# Editing a minibinder against peptide deformylase

A histidine on one helix of *Acinetobacter baumannii* peptide deformylase lines a pocket together with a cysteine, a valine, an isoleucine and a glutamate. A 67-residue minibinder rests its last side chain there, while its three helices touch the surrounding surface.

Target sequence: MALLPILSFPDPRLRTIAKPVEEVTDEIRQLAADMFETMYAAPGIGLAASQVDRHIQLIVMDLSESKDEPMVFINPKVTPLTEETQPYEEGCLSVPQIYDKVDRPSRVKIEAINLEGQAFEIEADGLLAVCIQHEMDHLNGKLFVDYLSPLKRQRVREKVEKIVRQREREKVAVKR

Starting binder: PRVTEREARILEALTRRKLEHELREGSAGDREFARRLYDDAQAFVDAFRRGEPVAISDFIRILAHHM

Folding the sequences together gives this model.
Amino acid sequence: MALLPILSFPDPRLRTIAKPVEEVTDEIRQLAADMFETMYAAPGIGLAASQVDRHIQLIVMDLSESKDEPMVFINPKVTPLTEETQPYEEGCLSVPQIYDKVDRPSRVKIEAINLEGQAFEIEADGLLAVCIQHEMDHLNGKLFVDYLSPLKRQRVREKVEKIVRQREREKVAVKR
Amino acid sequence: PRVTEREARILEALTRRKLEHELREGSAGDREFARRLYDDAQAFVDAFRRGEPVAISDFIRILAHHM
């Protein structure tokens, strides 16, 4: 099992619209397993296939303290259950060391397919509601930085580019 | 909505893991950022356990860096 590279903003591949999964195959199950391994190693609590350069509608998530409550959402549909929105400061594995406020509905209905190919539906608030809406944006080629002003977004781009360069430099130095 | 003990444990666990990971494998900037998240989480959890009012928005803010 290999760790998958996580794409960083402003990589244009993050803007690709994800396609529905037509059938939950062993290849899809293997991708989900690799995505969990990648997410846990980052570490993170959610990861969309878009972030690992796979343009299908697949999200993995684990909000537990012990990494023992894995969740998979295939072909997710997320519907607000309230008109009320609240600002939450969000961050992203694809936008390292950056956070800012994003308004999101506080309560949503999630409809999806699991790894057994079975449809399911849940209602979410709190962290799950924020996280699933964040990951859903990835599948639509959106990042949380898209909600920021153009000036803020440009500053974020410059900062992330610097962060990525530093990571690359330090990885090369360690391996030498 | 009120923050729960479970949410406090989640925040502690994830920020600790983030810090431990970055201390081993992160750049200098990643280590500094993970330290700040860890310190913020500990302050939040300490306030929560003292019975002080804490905001769910702060809980989400600190954890959101793991999305």
């Amino acid at each position: 099992m290999a760790l998958l590279p996580i794409l960083s903003f402003p990589d244009p591949r993050l803007r690709t619209i994800a396609k529905p999964v037509e059938e939950v195959t062993d290849e899809i199950r293997q991708l989900a397993a690799d995505m969990f391994e990648t997410m846990y190693a980052a570490p993170g609590i959610g990861l969309a296939a878009s972030q690992v350069d796979r343009h299908i509608q697949l999200i993995v998530m684990d909000l537990s303290e012990s990494k023992d409550e894995p969740m998979v959402f295939i072909n997710p549909k997320v519907t607000p259950l309230t008109e009320e929105t609240q600002p939450y400061e969000e961050g992203c594995l694809s936008v390292p060391q950056i956070y800012d406020k994003v308004d999101r509905p506080s309560r949503v209905k999630i409809e999806a397919i699991n790894l057994e190919g079975q449809a399911f539906e849940i209602e979410a608030d709190g962290l799950l509601a924020v996280c699933i809406q964040h990951e859903m944006d990835h599948l639509n080629g959106k990042l949380f930085v898209d909600y920021l002003s153009p000036l803020k977004r440009q500053r974020v781009r410059e900062k992330v580019e610097k962060i990525v360069r530093q990571r690359e430099r330090e990885k090369v130095a360690v391996k030498r | 909505p009120r923050v729960t003990e479970r949410e406090a444990r989640i925040l502690e666990a994830l920020t600790r893991r983030k810090l431990e990971h970055e201390l081993r494998e992160g750049s200098a900037g990643d280590r500094e950022f993970a330290r700040r998240l860890y310190d913020d989480a500990q302050a939040f959890v300490d306030a929560f356990r003292r019975g002080e009012p804490v905001a769910i928005s702060d809980f989400i803010r600190i954890l959101a860096h793991h999305m």

The interfaces here are computer models, and every effect on binding is predicted from them, not measured. Each mutant is made from the working design, the best so far, and compared with it.

## His21Val and Gly29His

Together, His21Val in helix 1 and Gly29His in helix 2 give a predicted loss. His21 hydrogen-bonds to the backbone of target Ala41 and Ala42 and leans on Pro43, whereas the short, nonpolar valine only grazes the alanines. His29 gains contacts with target Gln97 and Gln166. The missing histidine bonds may explain the loss, but neither edit is tested alone.

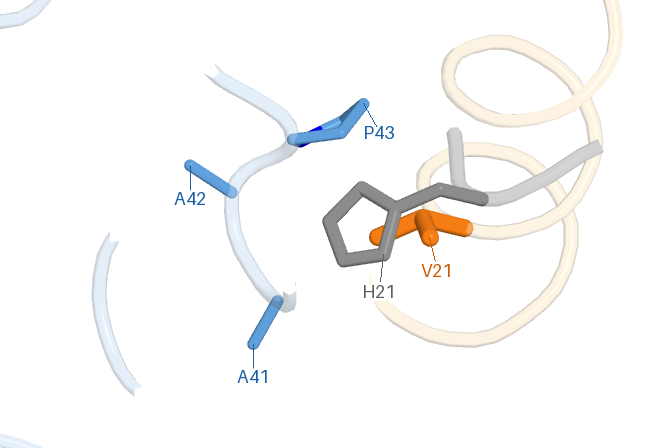
His21Val near target Ala41, Ala42 and Pro43, with the old side chain gray, the new one orange and target residues blue. Each close-up shows one of several predicted models, with close polar atoms joined by dashes; the text follows the consensus of the predictions, so the two can differ.

## Lys18Arg and Ser27Thr

Pairing Lys18Arg with Ser27Thr leaves predicted binding about level. In helix 1, arginine keeps lysine's contact with target Pro43 and adds a hydrogen bond to its backbone, but binder His21 lets go of that same stretch, perhaps cancelling the benefit. In the loop, threonine touches target Gln166, Arg167 and Glu170 just as serine does.

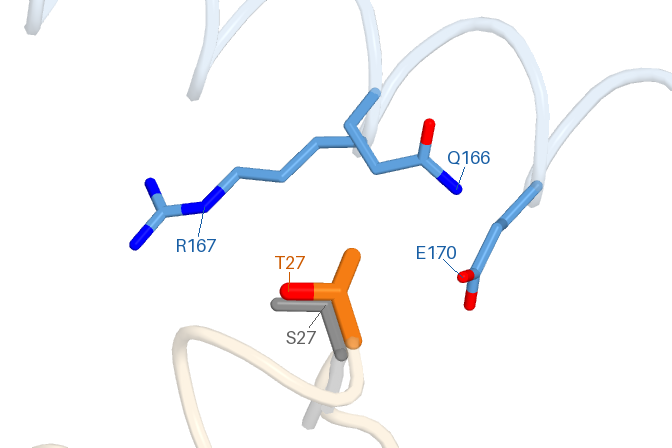
Ser27Thr beside target Gln166, Arg167 and Glu170.

## Lys18Phe and Met67Phe

Lys18Phe and Met67Phe make no real predicted difference. Phe18 lies against target Pro43, as lysine does. At the binder's tip, Phe67 keeps methionine's contacts with target Ile45, Glu90, Val130, Cys131 and His134, adding Leu127 and a backbone hydrogen bond with Leu93. The pocket seems to have room for a ring.

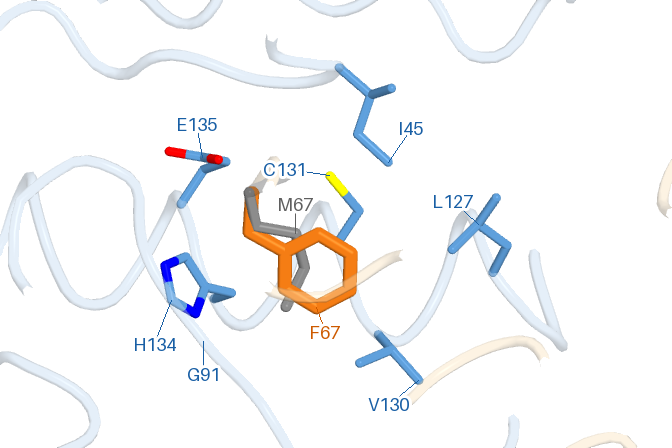
Met67Phe among target Ile45, Leu127, Val130, Cys131 and His134.

## Arg36Ile and Arg61Tyr

A predicted loss follows from Arg36Ile and Arg61Tyr. In helix 2, Arg36 brushes target Tyr99, while isoleucine makes no lasting contact. In helix 3, Arg61 rests on target Glu89; tyrosine bonds to that residue's backbone and spreads over Tyr88, Leu127 and Val130. Binder Phe59, however, loses target Leu127. Competition for that patch, or removing positive charge near a glutamate, could be responsible.

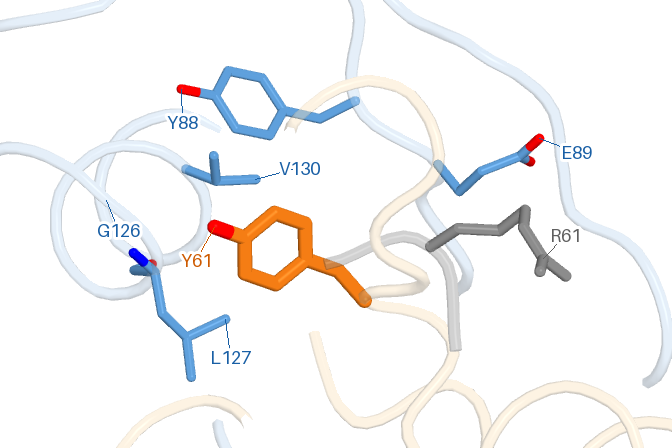
Arg61Tyr with target Tyr88, Glu89, Gly126, Leu127 and Val130.

## Asp30Trp and Ala64Tyr

The mutant carrying Asp30Trp and Ala64Tyr suffers a large predicted loss. Asp30, in helix 2, forms a salt bridge with target Arg167 and a hydrogen bond with Gln97. Ala64, in helix 3, sits against target Glu90 and Gly91. The mutant cannot be placed reliably, so its contacts are unknown. Plausibly the lost charge matters, or the bulky rings do not fit.

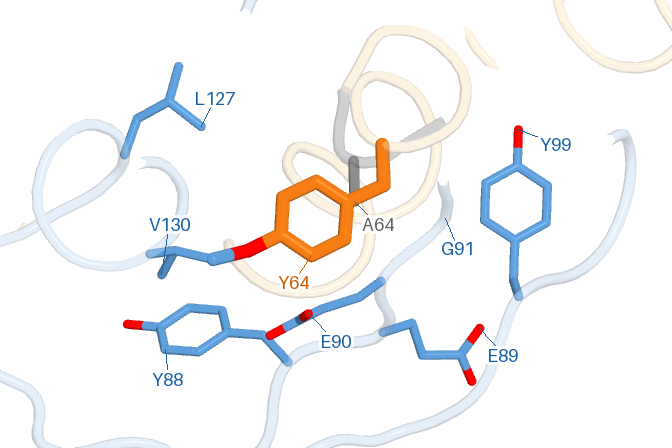
Ala64Tyr with target residues including Glu89, Glu90, Gly91 and Tyr99.

## Leu63Gln

On its own, Leu63Gln in binder helix 3 brings a predicted loss. Both side chains touch target Leu127, but a polar amide is probably a poorer partner for that greasy surface. Nearby, binder Phe59 and Ile60 lose their contacts with target Leu127 and Val130, respectively. The starting binder remains the working design.

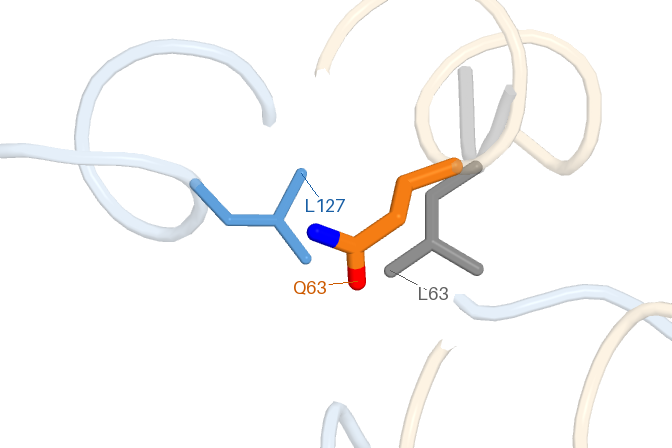
Binder edit Leu63Gln next to target Leu127.

## Ile10Leu and Ala28Ser

Ile10Leu with Ala28Ser yields a predicted gain. In helix 1, leucine keeps isoleucine's contact with target Glu65 and also reaches the target's Leu63. In helix 2, Ala28 bonds to target Glu170 only through its backbone; serine's hydroxyl adds hydrogen bonds to Gln166 and Glu170. Either the packing or the new bonds could help, and both edits enter the working design.

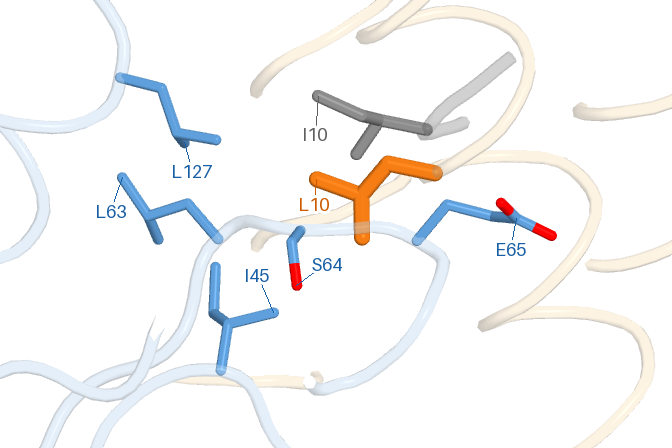
Ile10Leu near target Ile45, Leu63, Ser64, Glu65 and Leu127.

## Ala64Ser and His65Pro

Near the end of helix 3, Ala64Ser and His65Pro produce a predicted gain. Serine stays against target Glu90 and hydrogen-bonds to the backbone of Glu89 and Gly91, which alanine's methyl group cannot do. Proline keeps histidine's contact with target Tyr99 but gives up Pro96. A small hydroxyl seems well suited to this exposed backbone, though proline's rigidity may also contribute. Both edits are carried forward.

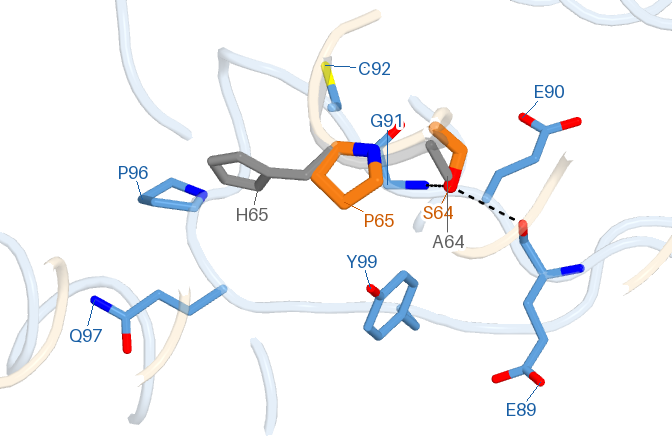
Ala64Ser and His65Pro with target Glu89, Glu90, Gly91, Pro96 and Tyr99.

## Pro65Asn and His66Met

Combining Pro65Asn and His66Met leads to a predicted loss. Asn65 still touches target Tyr99 and adds hydrogen bonds to the backbone of Leu93 and Ile98. Met66 retains histidine's backbone bond with target Ile45 but loses Pro43, and binder Ile56 comes off target Tyr88. The lost packing may outweigh the added bonds.

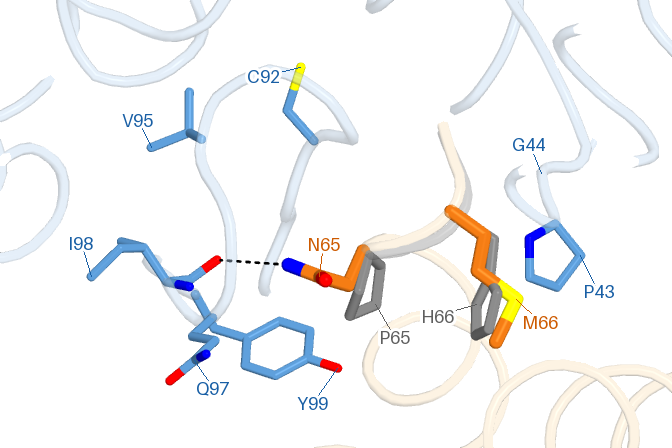
Pro65Asn and His66Met near target Pro43, Gly44, Ile98 and Tyr99.

## Glu7Met

Glu7Met in helix 1 is predicted to be roughly neutral. Neither glutamate nor methionine holds a steady contact with the target, so the new hydrophobic side chain probably has nothing to settle against.

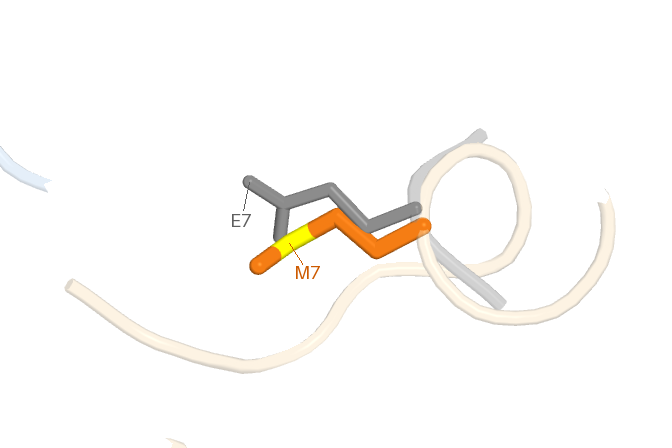
Glu7Met, with no target residue close enough to draw.

## Ala13Glu

The prediction hardly moves with Ala13Glu, also in helix 1. Old and new side chains alike only skim target Glu65, which may be why the added negative charge carries no clear penalty.

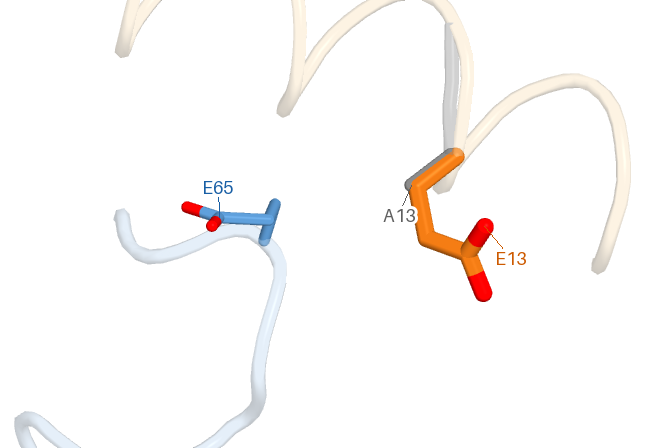
Ala13Glu beside target Glu65.

## Pro65Gln and His66Phe

Pro65Gln plus His66Phe shows neither a predicted gain nor a loss. Glutamine keeps proline's contact with target Tyr99 and bonds to the backbone of Gln97 and Ile98. Phenylalanine, like histidine, covers target Pro43 and Gly44, and also presses on Ile45. A ring may suit position 66 better than methionine does, although those mutants differ at position 65 too.

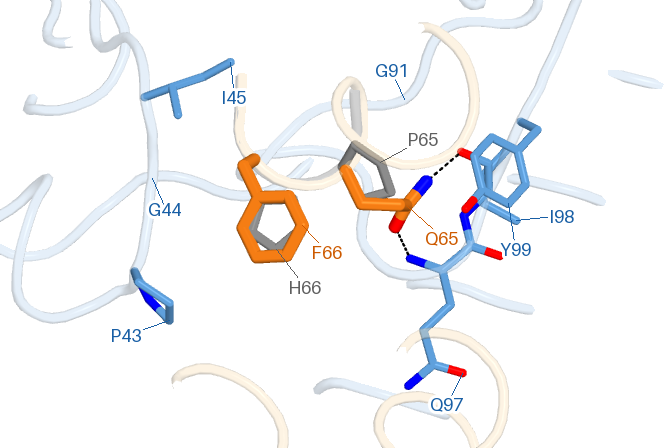
His66Phe and Pro65Gln with target Pro43, Gly44, Ile45, Gln97, Ile98 and Tyr99.

## Arg61Ala and Met67Phe

With Arg61Ala and Met67Phe, predicted binding stays about the same. Alanine keeps arginine's contact with target Glu89 but no longer reaches Tyr99. Phe67 again occupies the pocket, this time trading target Glu90 for Leu127. Each edit may be harmless, or their effects may cancel.

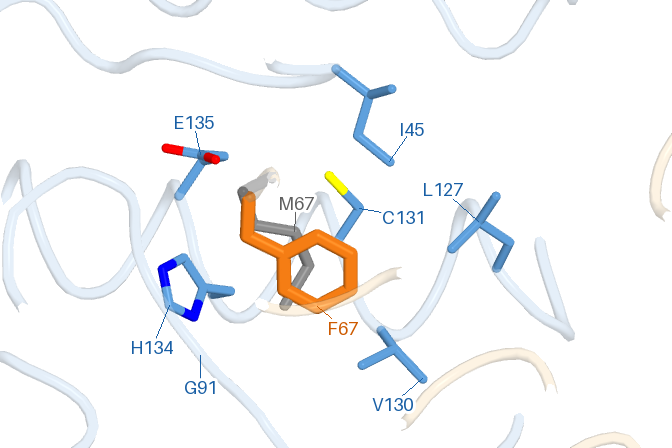
Met67Phe surrounded by target Ile45, Leu127, Val130, Cys131 and His134.

## Ser27Asn

A slight predicted loss comes with the loop edit Ser27Asn. Asparagine keeps serine's contacts with target Gln166 and Glu170 but drops Arg167, and binder Ser28 loses its hydrogen bonds to Glu170. The larger side chain appears to unsettle its neighbor, so the working design keeps serine.

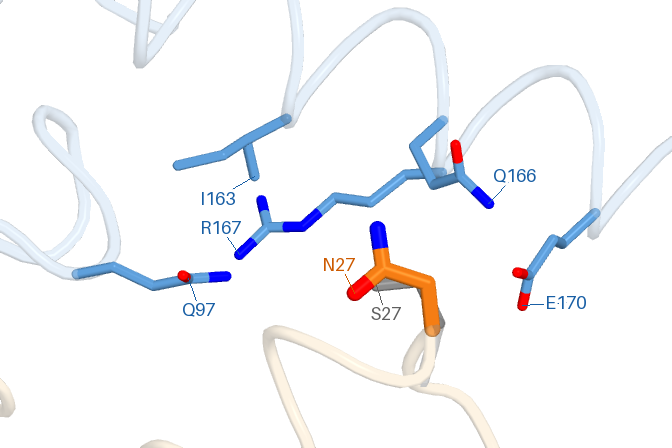
Ser27Asn near target Gln97, Ile163, Gln166, Arg167 and Glu170.

## Ile56Tyr

Ile56Tyr in helix 3 earns a slight predicted gain and is kept. Isoleucine touches only target Tyr88. Tyrosine holds that contact, extends to Gly126 and hydrogen-bonds to the backbone of Leu127. Its longer reach and polar tip probably suit the edge of this hydrophobic patch.

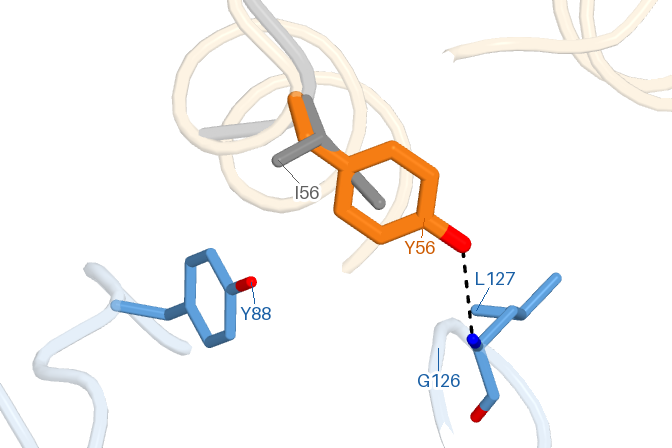
Ile56Tyr against target Tyr88, Gly126 and Leu127.

## The final design

The best design of the series carries Ile10Leu, Ala28Ser, Ile56Tyr, Ala64Ser and His65Pro. It shows a large predicted gain over the start, and its interface is modelled with confidence.

Final sequence: PRVTEREARLLEALTRRKLEHELREGSSGDREFARRLYDDAQAFVDAFRRGEPVAYSDFIRILSPHM

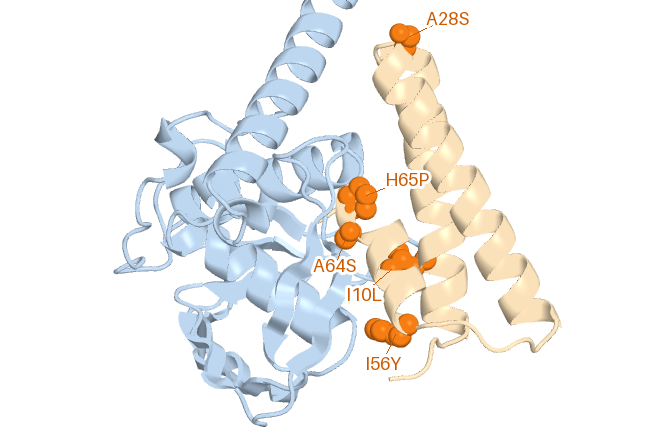
The final complex, with the target pale blue, the binder pale orange and side chains that differ from the start as orange spheres.

## What this target wants from a binder

The predictions favor a hydrophobic core along helix 3 and the tip. Binder Phe59, Ile60 and Leu63 cover target Leu127, and methionine or phenylalanine at position 67 fills the pocket by target His134. Around that core they favor tyrosine at binder position 56 and serine at 64 paired with proline at 65, with a ring at 66 lying over target Pro43.

Farther out, the preferred designs combine binder Leu10 with Ser28 and keep a small residue at 27. They also retain binder His21 against the target backbone, Asp30 opposite target Arg167, and Arg6 and Arg9 opposite target Glu69 and Glu65. Binder positions 7 and 13 appear to matter little.

The models argue against glutamine at binder position 63 and, mildly, asparagine at 27. They also disfavor His21Val with Gly29His, Arg36Ile with Arg61Tyr, Pro65Asn with His66Met and, most strongly, bulky aromatics placed together at 30 and 64. Extra contacts alone do not ensure a predicted gain, so weigh each new one against what its neighbors lose.